The target is the bacterial large ribosomal subunit protein uL22: MEVRAKLRFVRMGPRKARLVADLIRGKGSEEAVNILRFTQKAAAKIISKLLKSAIANATQKKSIDIDRLYVKQITVDQGPMMKRFMPRALGRATTIRKKTSHIQIVLDEK

The starting binder is a nanobody (VHH): QVQLQESGGGLVQTGGSLRLSCKASGRTSDIYYVAWSRQAPGKQREFVASINTLDDETYYSGSVKGRFTVSRDNAKETVYLQMNDLKPEDSAVYYCAAETIIVDTDSDDDDLYWGRGTQVTVSS

Co-folded model of the target and the binder:
């Protein structure tokens, strides 16, 4: 049974996010949490929040044992360019922009 | 689903201070980012300040930098906007917004939620 979580419009370029995403692809969920915990990159905090939300949903709402969960897939897609300091709440297009990312994680039972 | 409720608006004299609150309820653990915006009559809604709930990193528009401070209290699930040295130009309806993680299969839930706003009026 797959469990999915995604973050859209992350204020980080996809290249930086993919470097950290690659570290946890295929790992068991607990190992992935530990890898991210000791990774000193801004993307690690973001991806760790995403991973922990997916784990919590799987264990609390779907009663899946955390020992059975692994990171089946993690993808980083390029999102639209946005001002560094402007949240999506005010709109997407501005005159001075940075790349954003859409990050999705898929957990599955092994 | 997240619901947001702003409070703390009111009438204040130039140079005065107010503290706005944005209280979140519902699936608040999925909140990733909270922002304050404002809209004066006849003007477009503009960004004021924001906070990343992961590391408390804050951002401010140039017009409020140095005068306004965003903070949060996780225990109360509340984000604050402390507004000091208020000017008549700060008069507006202030809105909070929250961006969330989407978890599980898509159920038509949004990942962007708005409060209903609170009026701030700064008199001369």
């Amino acid at each position: 049974m797959e469990v999915r979580a995604k973050l859209r419009f992350v204020r980080m370029g996809p290249r930086k996010a993919r470097l950290v995403a690659d570290l946890i692809r295929g790992k068991g969920s607990e190992e992935a949490v530990n890898i991210l915990r000791f990774t000193q990159k801004a993307a690690a905090k973001i991806i760790s929040k995403l991973l922990k939300s997916a784990i919590a949903n799987a264990t609390q709402k779907k009663s899946i044992d955390i020992d059975r969960l692994y990171v089946k897939q993690i993808t980083v897609d390029q999102g639209p360019m946005m001002k560094r300091f402007m949240p999506r709440a005010l709109g997407r297009a501005t005159t001075i922009r940075k790349k954003t990312s859409h990050i999705q994680i898929v957990l599955d039972e092994k | 689903q997240v619901q947001l409720q702003e409070s703390g608006g009111g009438l204040v004299q130039t140079g005065g201070s107010l503290r706005l609150s944005c209280k979140a309820s519902g699936r608040t653990s999925d909140i990733y980012y909270v922002a304050w915006s404002r809209q004066a009559p006849g003007k477009q809604r503009e960004f004021v300040a924001s906070i990343n709930t992961l590391d408390d990193e804050t951002y401010y528009s140039g017009s409020v930098k140095g005068r306004f401070t965003v903070s949060r209290d996780n225990a109360k699930e509340t984000v604050y906007l402390q507004m000091n040295d208020l000017k008549p130009e700060d008069s507006a309806v202030y809105y909070c917004a929250a961006e969330t993680i989407i978890v599980d299969t898509d159920s038509d839930d949004d990942d962007l939620y708005w409060g209903r706003g609170t009026q701030v009026t700064v008199s001369s």

The site on the target spans a strand running from R4 to V10, a helical face including K49, S53 and N57, and loops carrying R11 and R84 to R92. It mixes positive charges with hydrophobic patches. Residues are numbered sequentially along each chain, not by an antibody scheme. Every structure and binding effect described here is computed rather than measured.

## Candidate 1

Problem: Is D30N/V103E predicted to bind more tightly or more loosely than the starting binder?

Solution: More loosely, so the starting design remains the current lead. Before substitution, D30 in CDR1 grazes target S53, and V103 in CDR3 rests against target N57. The variant has no reliable pose. A charge may suit V103's snug position poorly, but either substitution could be responsible.

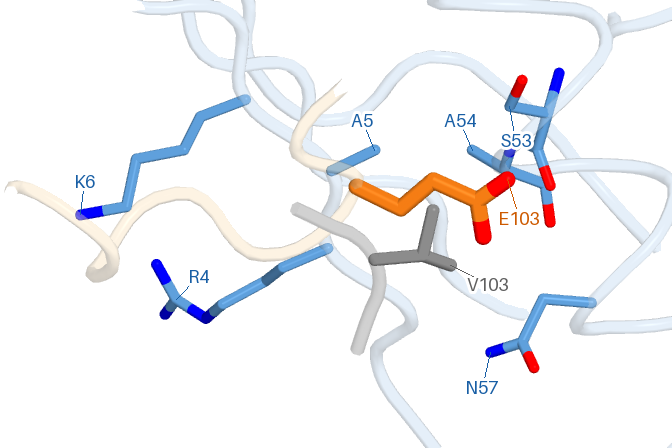
V103E laid onto the earlier pose near target A5, S53 and N57, with the old side chain gray, the new one orange and target residues blue. Here and below, any dashes link polar atoms that lie close in one sampled model; the discussion ignores those that don't recur across predictions.

## Candidate 2

Problem: In which direction does L54I move predicted affinity?

Solution: Upward, and this becomes the current lead. In CDR2, L54 lies against target I46 and K49; isoleucine keeps both and adds K45. Its different branching probably fits better against this helix, where lysine stems offer nonpolar surface.

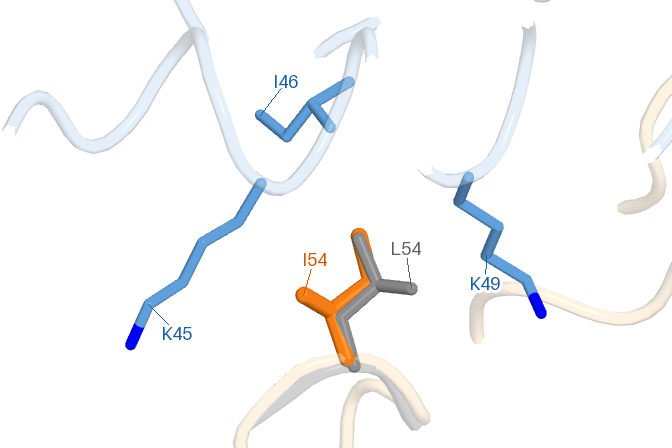
L54I with target K45, I46 and K49.

## Candidate 3

Problem: How does Y59K/I102P compare with the current lead?

Solution: It is predicted to bind far worse and is dropped. In the lead, Y59 in CDR2 contacts target F85, while I102 in CDR3 packs against target K6 and hydrogen-bonds to it, backbone to backbone. No dependable pose emerges for the variant. Proline lacks an amide hydrogen and could disrupt that pairing, while lysine brings positive charge to a basic target.

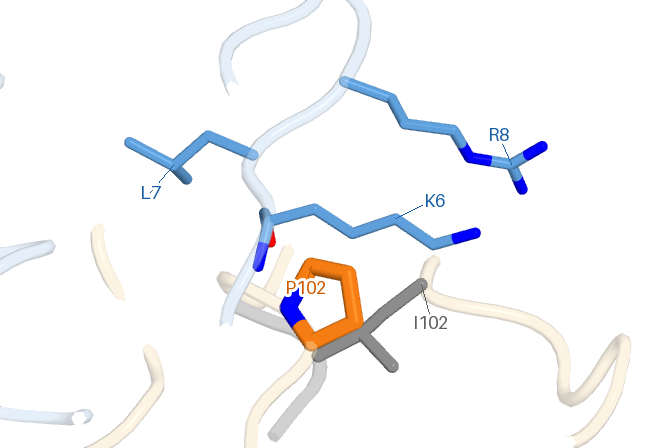
I102P laid onto the earlier pose beside target K6, L7 and R8.

## Candidate 4

Problem: How does binding shift, if at all, with D30L/E99L?

Solution: Predicted binding rises, and both substitutions are kept. D30 gives up the hydrogen bond it now makes to target S53, and L30 only brushes target K49 and S53. In CDR3, E99 loses its salt bridge to target R11, and L99 finds no steady partner. Binder V103 gains contact with target S53, while binder Y59 leaves target F85. These contacts do not explain the improvement.

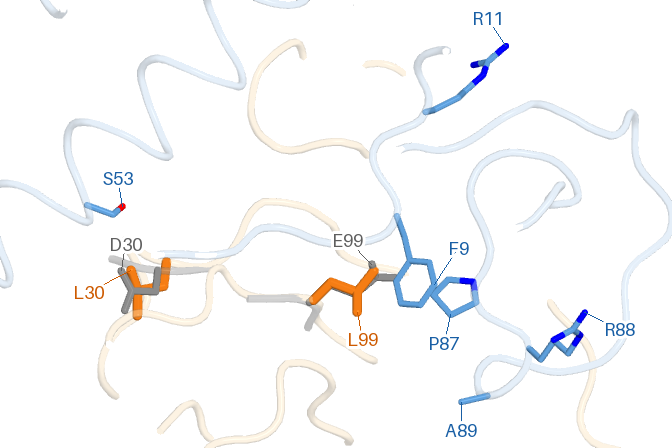
E99L and D30L with target R11, S53 and P87.

## Candidate 5

Problem: Is Y33R/D111P predicted to bind more tightly or more loosely?

Solution: More tightly, giving a new lead. In CDR1, Y33 only skims target M86 and L90, whereas R33 settles against M86. In CDR3, D111 exchanges a salt bridge with target R8 for proline's light contact with R8 and F9. Better packing or a stiffer loop might help, but neither substitution can be credited alone.

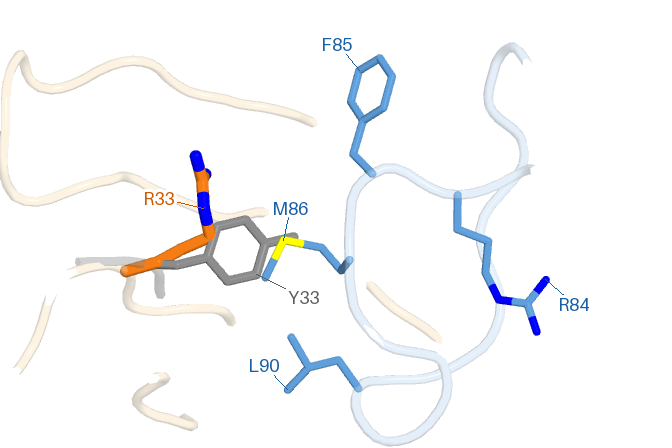
Y33R with target F85, M86 and L90.

## Candidate 6

Problem: Which way does Y32F/A97I move affinity?

Solution: Downward, by prediction, so the lead stands. In CDR1, F32 keeps tyrosine's contact with target L7 and adds K49. At the base of CDR3, A97 grazes target L90, but the bulkier I97 has no lasting contact. Binder D104 also loses its salt bridge to target K62, which may contribute.

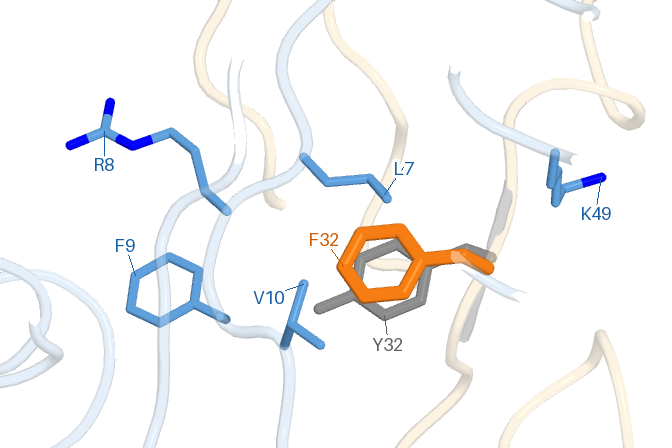
Y32F with target L7, F9 and K49.

## Candidate 7

Problem: How does R27W/V103M compare with the current lead?

Solution: Its modelled binding is worse, and it is set aside. In CDR1, tryptophan replaces R27's like-charge approach to target K61 with packing. M103 extends valine's contact with target N57 to A5, S53 and A54, while binder I101 loses target S53. The changes look mostly helpful and leave the decline unexplained.

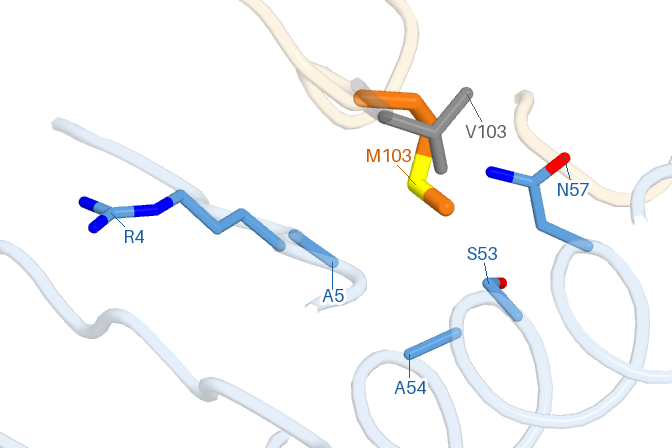
V103M with target A5, S53, A54 and N57.

## Candidate 8

Problem: Does binding shift with T53W/V103M?

Solution: It is predicted to stay about the same, so the lead is unchanged. Binder T53 in CDR2 brushes target K49, while W53 has no consistent partner. M103 again reaches target A5, S53, A54 and N57, and binder I101 again loses target S53. Methionine may largely be taking over its neighbor's contact.

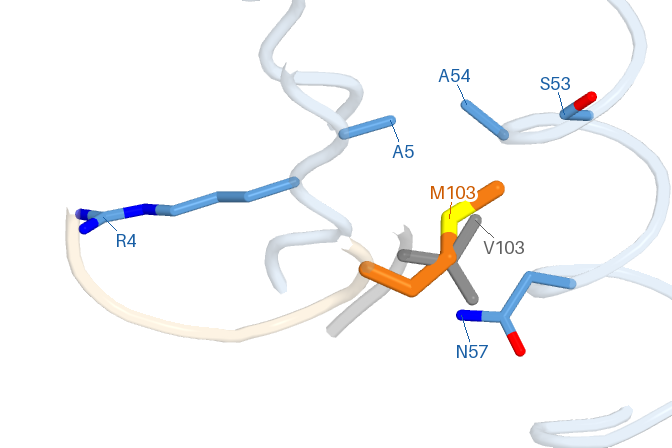
V103M beside target A5, S53, A54 and N57.

## Candidate 9

Problem: Is I31R/R33L predicted to bind more tightly or more loosely?

Solution: Far more loosely, and neither substitution is kept. In the lead's CDR1, I31 lightly touches target K49 and R33 lies against target M86. The variant cannot be placed with confidence. Repulsion between R31 and target K49 is plausible, though the removal of R33 may also matter.

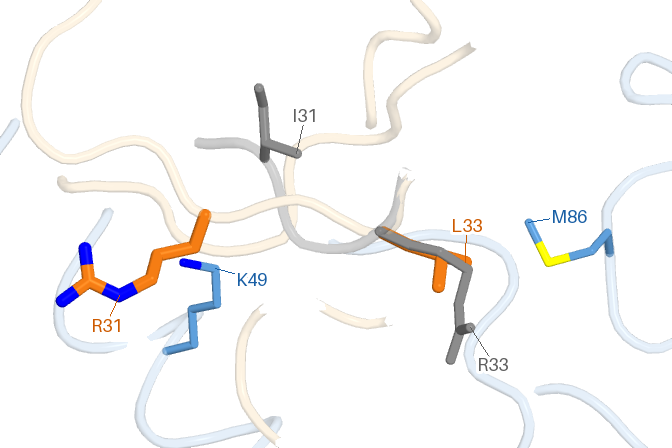
R33L and I31R laid onto the earlier pose near target K49 and M86.

## Candidate 10

Problem: In which direction does A97S move affinity?

Solution: Neither; predicted affinity is about unchanged, and the lead stays. Serine gives up alanine's faint contact with target L90. The pose shifts: binder R33 hydrogen-bonds to the target F9 backbone and packs against R11, and binder Y59 meets target R84. Alanine's contact appears dispensable.

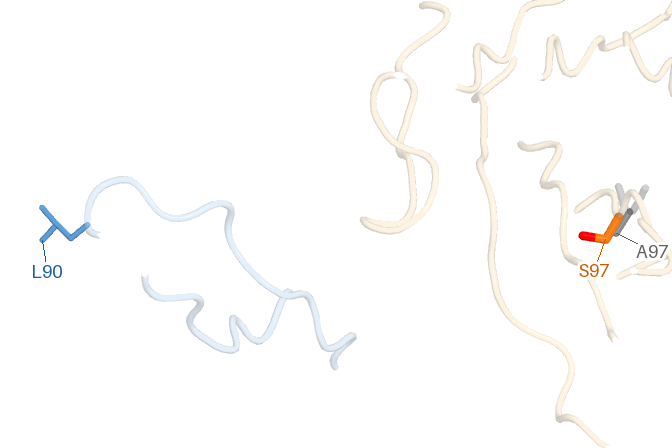
A97S with target L90.

## Candidate 11

Problem: How does R33E/L99I compare with the current lead?

Solution: It is predicted to bind better and takes over as lead. Where R33 rests on target M86, E33 forms a salt bridge with target R11. L99 only skims target R8 and P87, whereas I99 packs against P87. Binder I102 also gains packing with target K6. Matching charge and a closer nonpolar fit could both contribute.

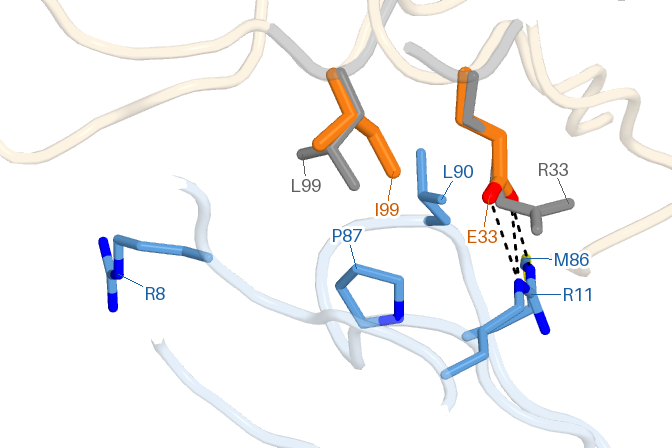
L99I and R33E with target R11, M86 and P87.

## Candidate 12

Problem: How does binding shift, if at all, with I99L/V103M?

Solution: The prediction shows no real shift, and the lead is retained. L99 trades isoleucine's packing on target P87 for a glancing contact with F9. M103 keeps valine's current partner, target A5, and adds S53 and N57, but binder I101 once more loses target S53. Gains and losses may cancel, so isoleucine at 99 is not shown to be essential.

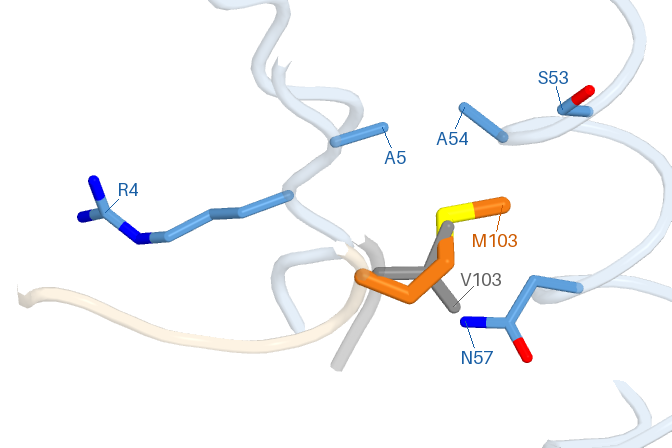
V103M near target A5, S53 and N57.

## Candidate 13

Problem: Is I54P/I102S predicted to bind more tightly or more loosely?

Solution: Much more loosely, so it is discarded. P54 keeps target K49 but loses K45. S102 preserves the backbone hydrogen bond to target K6 but loses isoleucine's packing against K6 and R8, and binder V103 leaves target A5. New contacts elsewhere do not compensate, which suggests that nonpolar bulk matters at one or both positions.

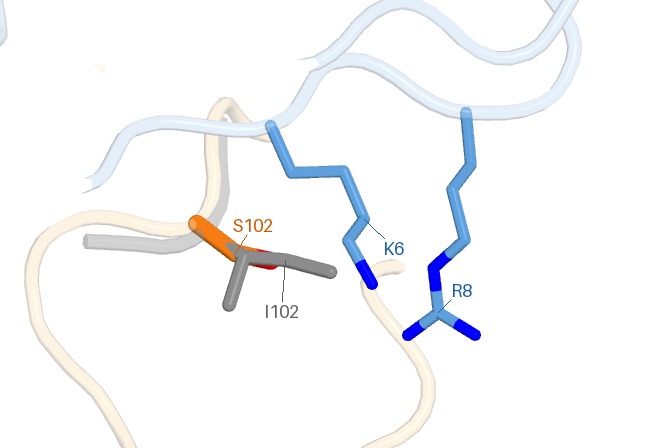
I102S with target K6 and R8.

## Candidate 14

Problem: Which way does D106Y/L112Q move affinity?

Solution: Computed affinity drops, and the lead holds. In CDR3, D106 forms a salt bridge with target R4, while Y106 has no steady contact. L112 brushes target A89 and L90; Q112 instead brushes F9 and F85 in a shifted pose. The lost charge pair may be the cost, although binder E33 gains one with target R84.

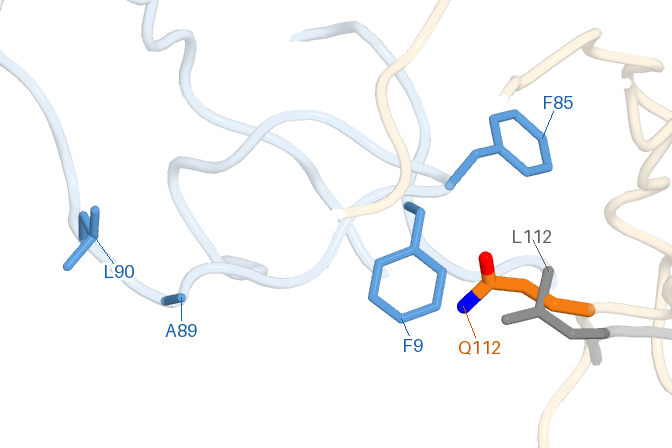
L112Q with target F9, F85, A89 and L90.

## Candidate 15

Problem: How does E33R compare with the current lead?

Solution: It is predicted to bind worse, so E33 stays. The salt bridge to target R11 disappears, arginine finds no stable partner, and binder I102 loses its packing on target K6. This single substitution isolates position 33: glutamate is preferred over arginine here, probably because it complements target R11.

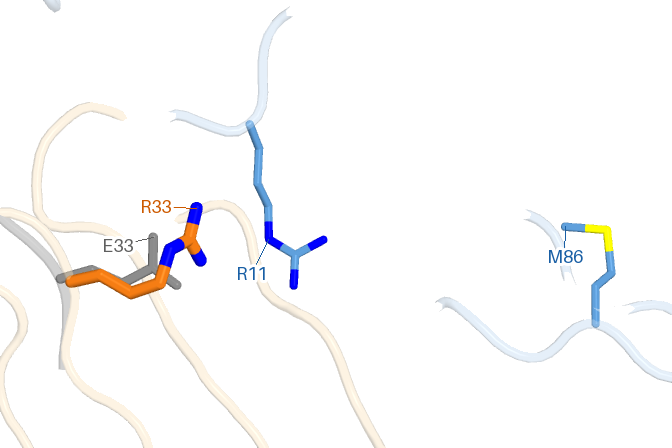
E33R with target R11 and M86.

## Candidate 16

Problem: Does binding shift with E33Q/Y59P?

Solution: It shifts downward in the model, and the variant is not kept. Neutral Q33 loses the salt bridge to target R11 and only grazes F85. Y59, which now lies against target R11, gives way to a proline against F85. Binder E57 takes up a salt bridge with target R11, evidently without making up the loss. Either the missing charge or proline's backbone constraint could be responsible.

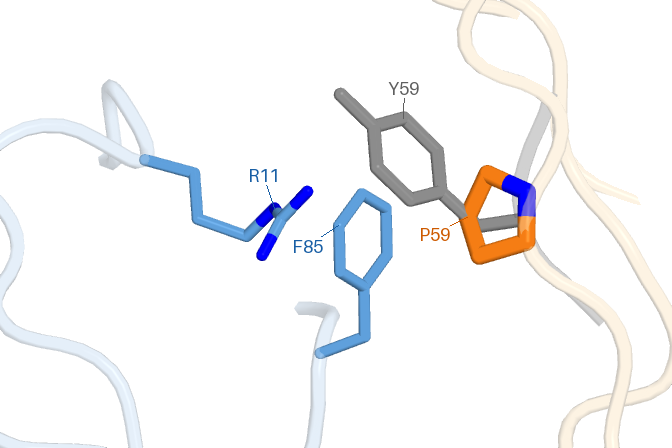
Y59P with target R11 and F85.

## The resulting design

The best design overall is candidate 11: QVQLQESGGGLVQTGGSLRLSCKASGRTSLIYEVAWSRQAPGKQREFVASINTIDDETYYSGSVKGRFTVSRDNAKETVYLQMNDLKPEDSAVYYCAAITIIVDTDSDDDPLYWGRGTQVTVSS

It carries D30L/Y33E/L54I/E99I/D111P and is predicted to bind far better than the starting nanobody, with moderate confidence in the modelled interface.

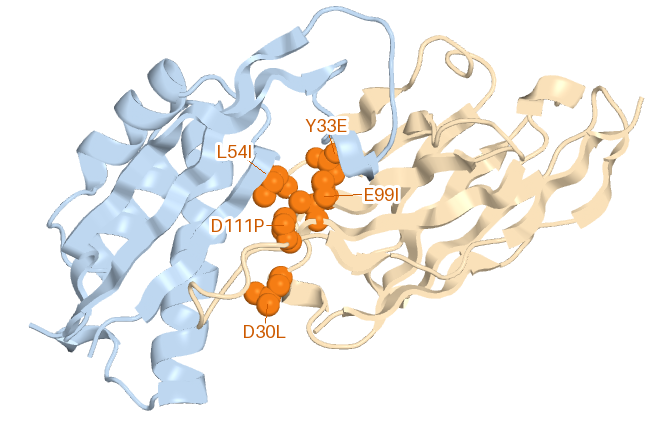
The final complex, with the target pale blue, the binder pale orange and side chains that differ from the start as orange spheres.

## What this target wants

The predictions favor a CDR3 that pairs with the target strand, through backbone hydrogen bonds from binder I102 to target K6 and from binder D104 to target R4. Nonpolar side chains support it: binder I101 against target L7, K49, L50 and S53, binder V103 against target A5, and binder P111 against target R8 and F9. Binder I99, F47 and W114 cover the target's M86 to L90 stretch.

Single substitutions give the clearest preferences: isoleucine at binder 54, against target K45 and K49, and glutamate at binder 33, facing target R11. Binder D106 opposite target R4 also looks worth keeping, although designs improve despite losing the salt bridges at binder 99 and 111.

The predictions disfavor arginine at binder 33 in the final design. On the weaker evidence of paired substitutions, they also discourage proline at 54, 59 or 102, serine at 102, arginine at 31 and glutamate at 103. Methionine at 103 adds contacts but appears in no improved candidate.